The target was the RCK N-terminal domain-containing protein from Halobacteria.

Target sequence: MNNDESQMFLIAGPDENDLAAELNDCGVDIIEINEIVTYESLEAAGLSTADTLVLTTMDDASAIPVAKEQNPAVRVVAYTSDSLPEFARGQTDLAIDPALLNATVVAEELAGL

Starting minibinder sequence: NYKEGNYEVEAWIVEKDGKYRVYANASKNGENPFPMLLGNSDTYEEAEALIPFVHQRAIEIFQ

Predicted starting complex, target first:
């Protein structure tokens, strides 16, 4: 298939900065989780084969260890101005403050461009 | 290289495609550092000028 190299990102939480659109413009396939983030919703969204999980709110921070259990290789990115809770700090691969970087720059960084 | 009590923050600049990204790592007592991307600029000089702000912001996010 022509797109075997394309990345797949899951985005959980509100996307107030339009990061999904910016990632899509970078050639990244996006699945948005618009429901409560659980083991089941992550599995149904395809986390086991995803490259990156983006959390836009720390209300869903308990999903971080669940995601790493389903896919130990997944990159977990906190895209929020909130502080990370202590239990999540060792399992979050990158924290980005959306107030400091526009979504275009963030999407390029995450997509590897 | 920025310390407040037991907090330590390292910040560095990565050049990619003519842009300059400012990353930080924060830890307390040398424990559980986590990486952050907190700045971006068009010139190295602008990125370097952000470093004191990035140090402070990294501590705020850590706390």
């Amino acid at each position: 298939m022509n797109n075997d190299e394309s990345q797949m990102f899951l985005i959980a939480g509100p996307d107030e900065n339009d990061l999904a659109a910016e990632l899509n413009d970078c050639g990244v396939d996006i699945i948005e989780i618009n429901e409560i983030v659980t083991y089941e919703s992550l599995e149904a969204a395809g986390l086991s084969t995803a490259d990156t999980l983006v959390l836009t709110t720390m209300d869903d921070a308990s999903a971080i260890p669940v995601a790493k259990e389903q896919n130990p290789a997944v990159r977990v990115v906190a895209y929020t101005s909130d502080s990370l809770p202590e239990f999540a700090r060792g399992q979050t691969d990158l924290a980005i403050d959306p107030a400091l970087l526009n979504a275009t720059v963030v999407a390029e960084e995450l997509a590897g461009l | 290289n920025y310390k407040e009590g037991n907090y330590e923050v390292e910040a560095w600049i990565v050049e990619k495609d003519g842009k300059y990204r400012v990353y930080a790592n924060a830890s307390k007592n040398g424990e559980n550092p986590f990486p952050m991307l907190l700045g971006n600029s068009d010139t190295y000089e602008e990125a370097e000028a952000l470093i004191p702000f990035v140090h402070q912001r990294a501590i705020e996010i850590f706390q």

All structures and binding effects described here were predicted by computation, and none was measured.

The first variant carried F53M, in the binder's helix, where the phenylalanine rested against target L100. It scored below its parent, the starting design. No reliable binding mode was predicted, but a flexible methionine may have covered L100 less steadily than the rigid ring.

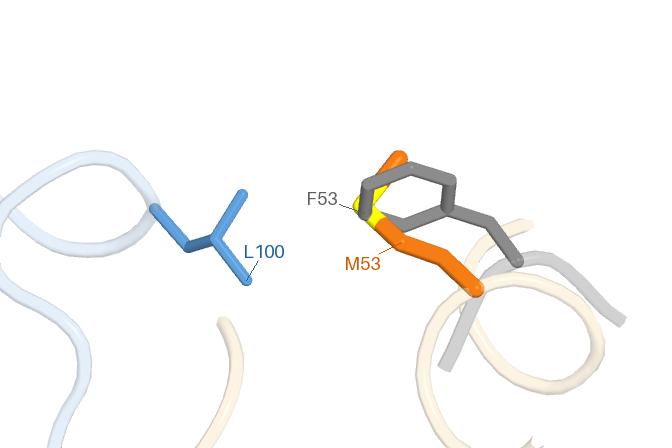
F53M beside target L100, with the old side chain in gray, the new one in orange and the target in blue. The close-ups each come from a single predicted structure, whose polar contacts are dashed; a bond that most other predictions lack is treated as absent in the text.

Target L100 also contacted L38, on the binder's fourth strand, and L38K replaced this leucine with lysine. The variant ranked far lower than the parent and could not be placed on the target with confidence. Bringing a charge into a nonpolar contact probably carried a heavy desolvation cost.

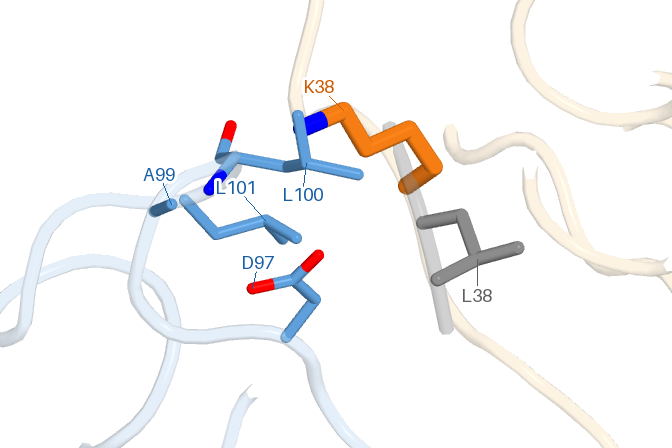
L38K, superimposed on the parent's pose, with target D97, A99, L100 and L101.

The neighbouring binder residue, L37, formed a backbone hydrogen bond with target A95 while its side chain lay against I96, L101 and E109. The mutation L37R was expected to hurt binding severely. The modelled complex was uncertain; although arginine could in principle pair with E109, it likely suited the hydrophobic I96 and L101 poorly.

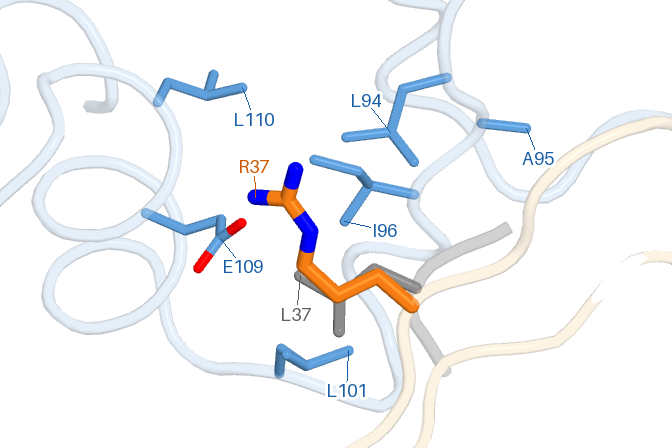
L37R, laid onto the parent's pose, among target A95, I96, L101 and E109.

On the binder's third strand, Y23E exchanged a tyrosine hydrogen-bonded to target E109 for glutamate. This variant scored far below the parent. Its contacts could not be assigned, but repulsion from E109 was a plausible addition to the loss of the tyrosine's bond.

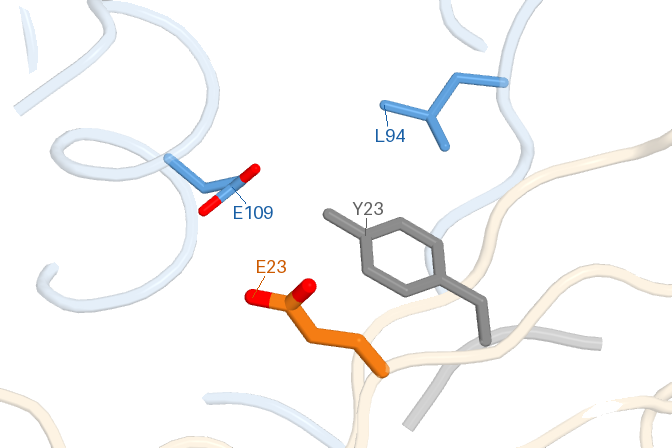
Y23E with target L94 and E109.

P35A altered the fourth strand, where the proline touched target L94 and made a main-chain hydrogen bond with A95. It ranked lower than the parent, with no dependable placement. Alanine can form the same bond, so the cost may have come from losing the proline ring's packing or its restraint on the backbone.

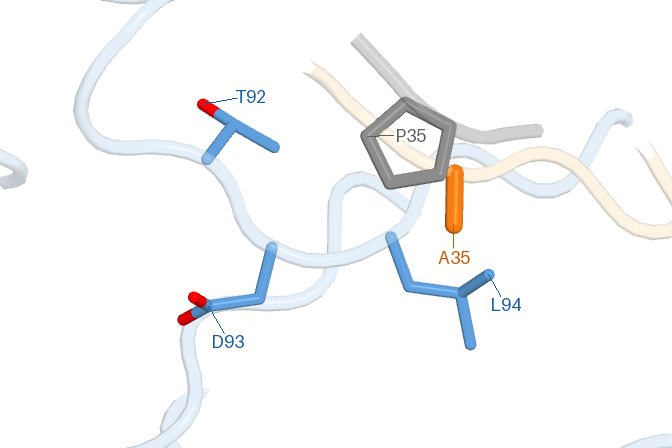
P35A alongside target T92, D93 and L94.

With L38F, an aromatic ring took the place of the binder leucine lying against target L100. The mutation was expected to hurt, though less than lysine had. The binding geometry was unresolved, but together the two variants suggested that this position needed leucine's size and shape as well as its hydrophobicity.

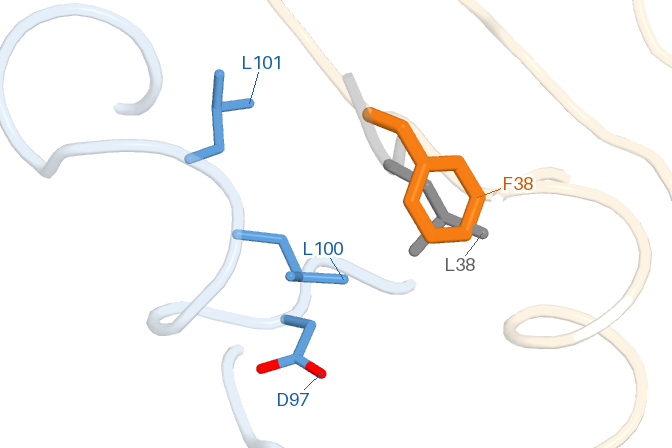
L38F near target D97, L100 and L101.

Y23H substituted a smaller polar ring for the tyrosine that bonded to target E109. The variant ranked far lower than the parent and gave no trustworthy complex. Histidine can donate a hydrogen bond, but it may have been too short to reach the glutamate.

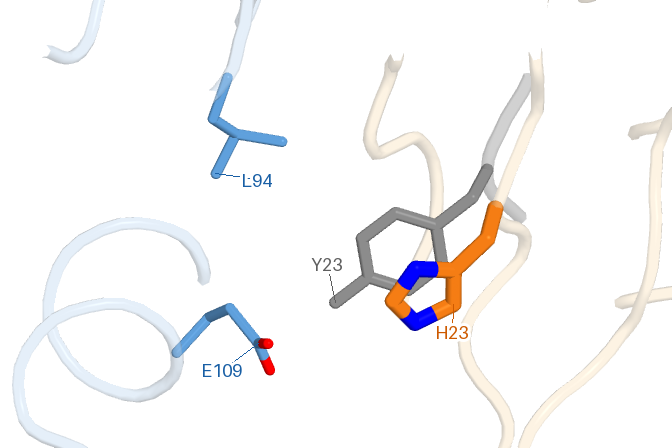
Y23H beside target L94 and E109.

In the binder's helix, R57 formed a salt bridge with target D97, hydrogen-bonded to the backbone of S81 and leaned on L100. R57L scored far below the parent. No convincing arrangement emerged, presumably because leucine could offer nonpolar contact but neither polar interaction.

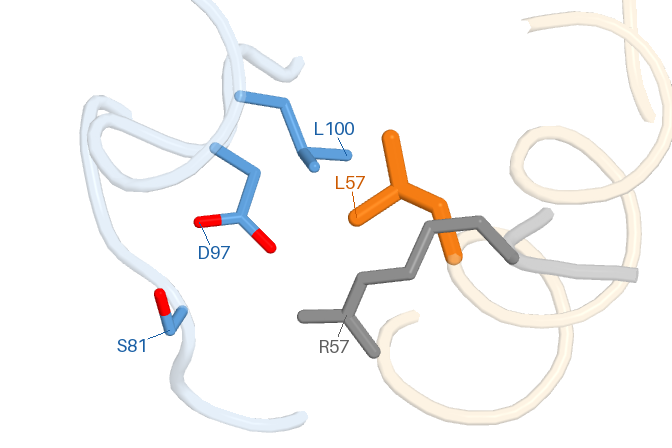
R57L with target S81, D97 and L100.

Y23I placed a branched aliphatic residue where the binder's tyrosine had hydrogen-bonded to target E109. It was expected to hurt greatly, and its position on the target was uncertain. Isoleucine generally suits strands, so this result, with those for glutamate and histidine, pointed to a need for tyrosine's long ring and terminal hydroxyl.

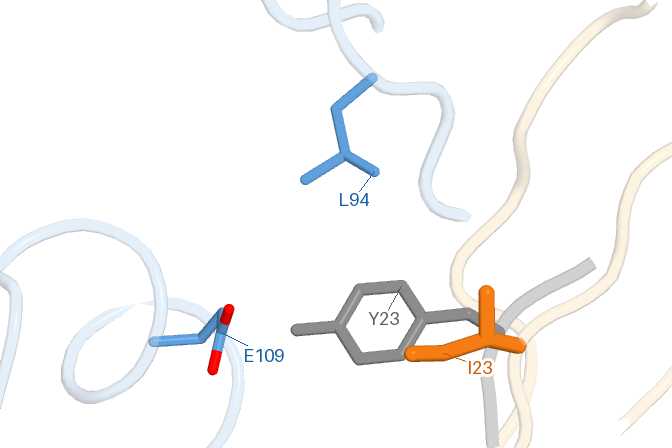
Y23I next to target L94 and E109.

R57T introduced a small polar residue in place of the arginine that engaged target S81, D97 and L100. The variant ranked far lower than the parent, without a well-defined interface. Like leucine, threonine lacks arginine's reach and positive charge, which probably explained both results.

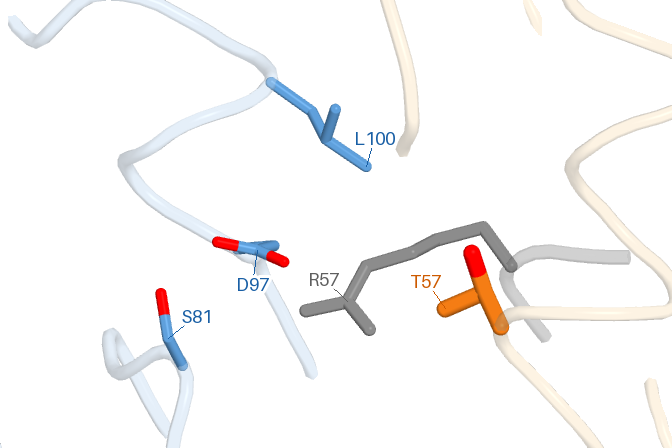
R57T near target S81, D97 and L100.

On the binder's second strand, K16 hydrogen-bonded to the backbone of target G112 and touched L113. K16Y scored far below the parent, leaving the starting design in place. The prediction gave no reliable contacts, but a flexible, positive lysine may have suited the backbone oxygens at the end of the target chain better than a bulky neutral ring.

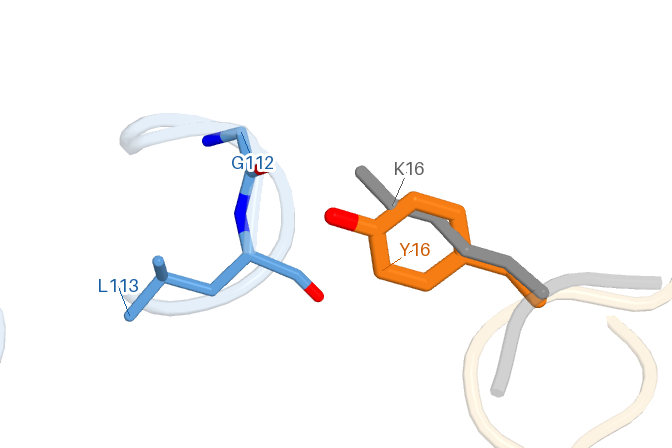
K16Y, superimposed on the parent's pose, with target G112 and L113.

M36F changed the fourth-strand methionine that sat against target A95. This mutation was expected to hurt substantially. The variant could not be positioned reliably; a rigid ring between binder P35 and L37 may have disturbed their backbone pairing with A95.

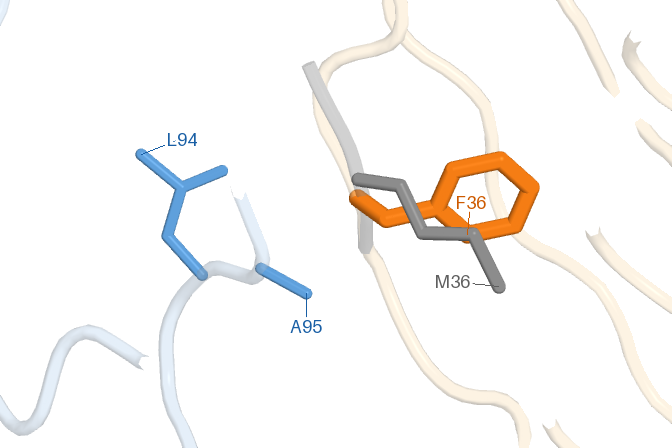
M36F beside target L94 and A95.

Near the end of the binder's helix, F62 lay against target R89 and hydrogen-bonded to it through its own backbone. F62L ranked far higher than the starting design and became the parent. Leucine kept both interactions. Elsewhere, binder K16 and I61 lost their hydrogen bonds to target G112 and S83, respectively, and binder K28 came close to the like-charged R89. These contacts did not explain the gain, although the smaller side chain may have fitted more easily.

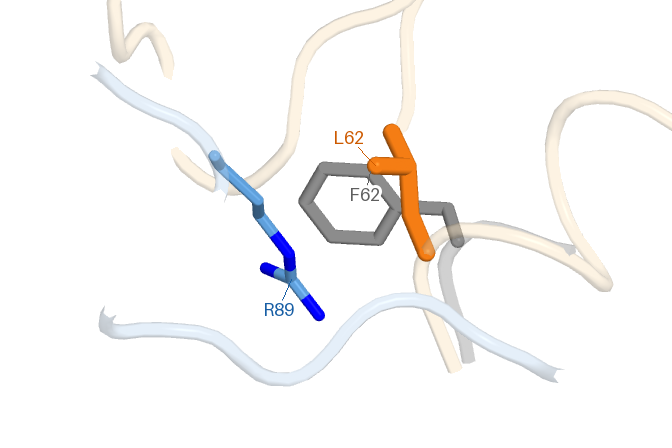
F62L with target R89.

On this background, F53L replaced the helix phenylalanine that contacted target L100. The variant scored above the parent and was carried forward. Leucine only grazed L100, while binder N40 gained a hydrogen bond to the backbone of target N102 and binder P35 lost contact with target L94. Since methionine had scored below phenylalanine here, albeit in a different parent, the benefit may have reflected leucine's compact, branched shape more than removal of the ring.

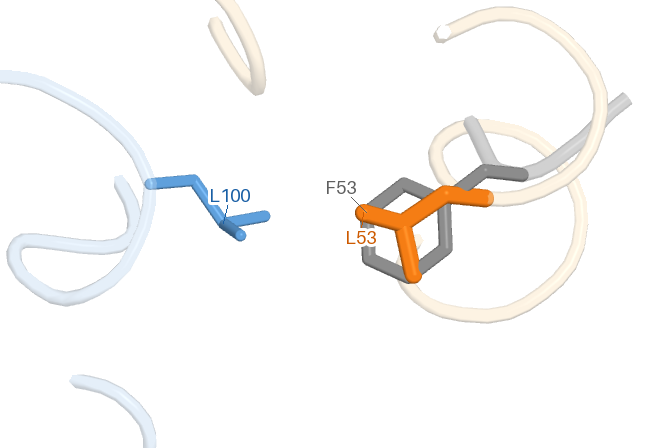
F53L beside target L100.

F34V shortened a fourth-strand side chain that, in the current parent, touched target L84, T92, L94 and A95. It was expected to help greatly and was retained. Valine stayed against L84 and met R89. Binder N32 gained contacts with target R89 and G90, as did binder P35 with target D93. Meanwhile, binder R21 and L37 parted from target V105 and I96, respectively, and binder N40 lost its bond to target N102. A smaller, strand-favouring residue may have let the adjacent binder loop settle against the target.

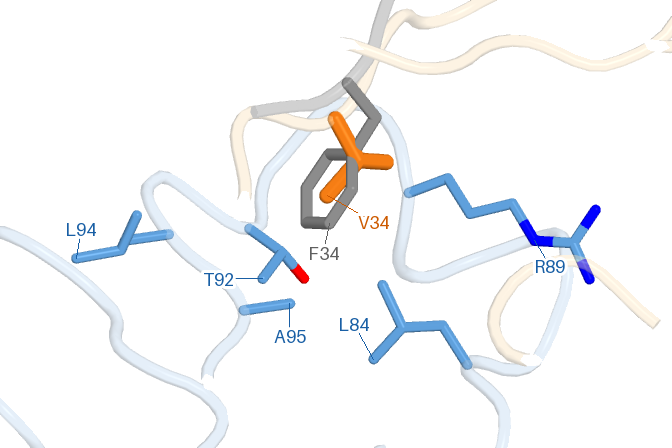
F34V among target L84, R89, T92, L94 and A95.

In the new parent, R21 on the third strand formed salt bridges with target E108 and E109, lay along E109 and hydrogen-bonded to the backbone of L113. R21K ranked about level with the parent and was not adopted. Lysine kept only the bridge to E109, and binder K16 lost its packing against L113. A positive charge near E109 therefore appeared sufficient at this position.

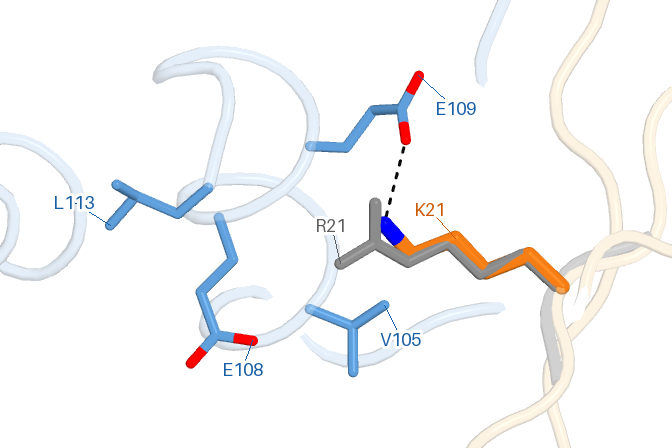
R21K with target V105, E108, E109 and L113.

N40E put a negative charge on the fourth strand, where the asparagine touched target L101 and V105. The variant scored about the same as the parent, which was kept. Glutamate preserved both contacts and added a hydrogen bond to the backbone of target N102, while binder R21 lost its bond to target L113. These changes may have offset each other, or each may have mattered little.

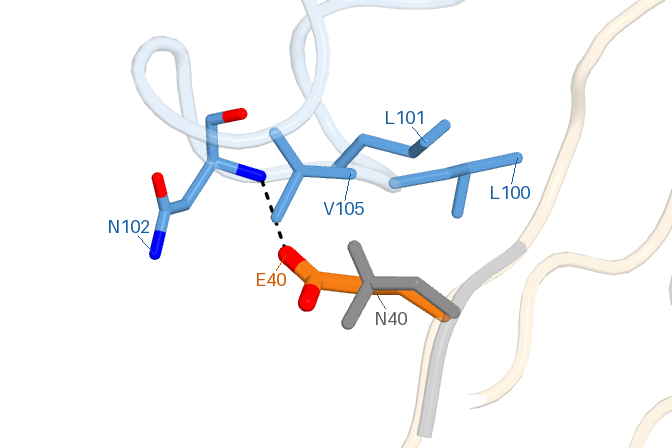
N40E near target L100, L101, N102 and V105.

V34D exchanged the binder valine lying against target L84 and R89 for aspartate. It ranked far lower than the parent. Aspartate made no persistent contact with the target, even with the positive R89, and binder R21 lost its bridge to target E108, its packing against E109 and its bond to L113. The site probably required a nonpolar surface against L84, which phenylalanine and valine had both supplied.

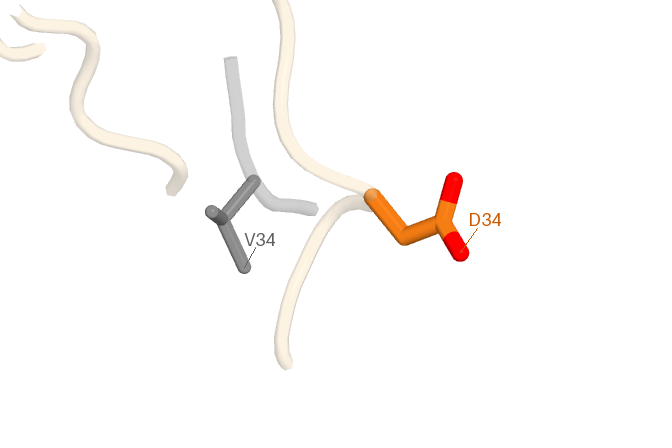
V34D, with the parent binder laid onto the variant's pose.

L37K placed lysine at the fourth-strand leucine that paired with the backbone of target A95 and contacted L101 and E109. The variant scored far below the parent, and no credible binding mode was found. As with arginine, the likely cause was a charge in a hydrophobic contact, for which the nearby E109 could not compensate.

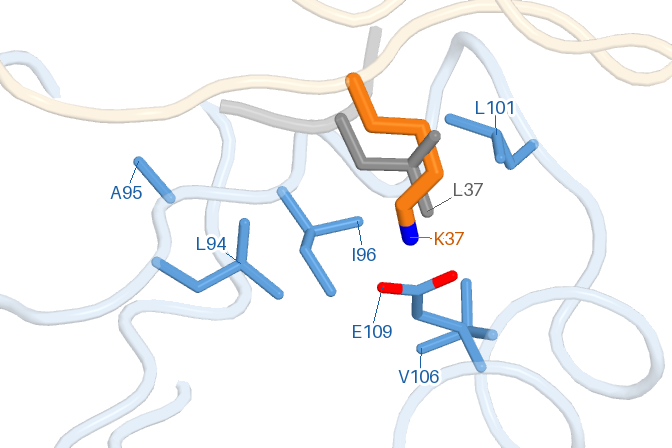
L37K, superimposed on the parent's pose, with target A95, I96, L101 and E109.

The best design combined F34V, F53L and F62L. It ranked far higher than the starting design, and its interface was predicted with confidence.

Final minibinder sequence: NYKEGNYEVEAWIVEKDGKYRVYANASKNGENPVPMLLGNSDTYEEAEALIPLVHQRAIEILQ

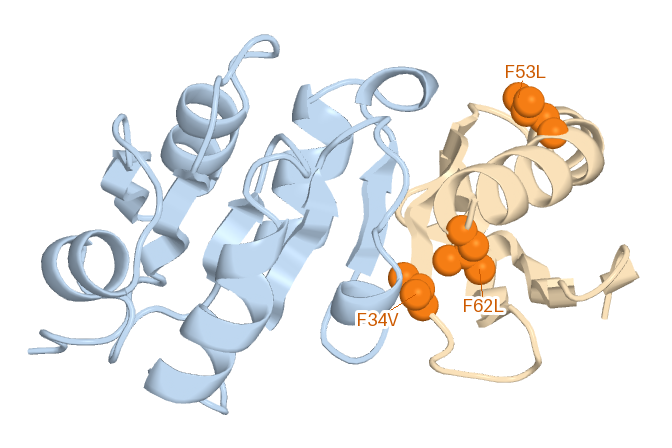
The whole final complex, with the target in pale blue, the binder in pale orange and the side chains that differ from the start as orange spheres.

Overall, the predictions favoured a binder whose fourth strand paired with the backbone of target A95 through P35 and L37 and presented nonpolar side chains of moderate size. The preferred binder residues were valine at 34 against target L84 and R89, proline at 35, methionine at 36, and leucines at 37 and 38 against target L101 and L100. In the helix, leucine was favoured over phenylalanine at 53 and 62, although the contacts gave no clear reason.

Around this core, the predictions favoured long side chains with specific polar partners: binder R57 for target D97 and S81, binder Y23 for target E109, and binder K16 for the end of the target chain. Binder position 21 accepted either arginine or lysine opposite E109, and position 40 either asparagine or glutamate. The changes to avoid, on these predictions, were aspartate at 34, positive charges at 37 or 38, aromatic rings at 16, 36 or 38, alanine at 35, methionine at 53, and shorter replacements for Y23 or R57.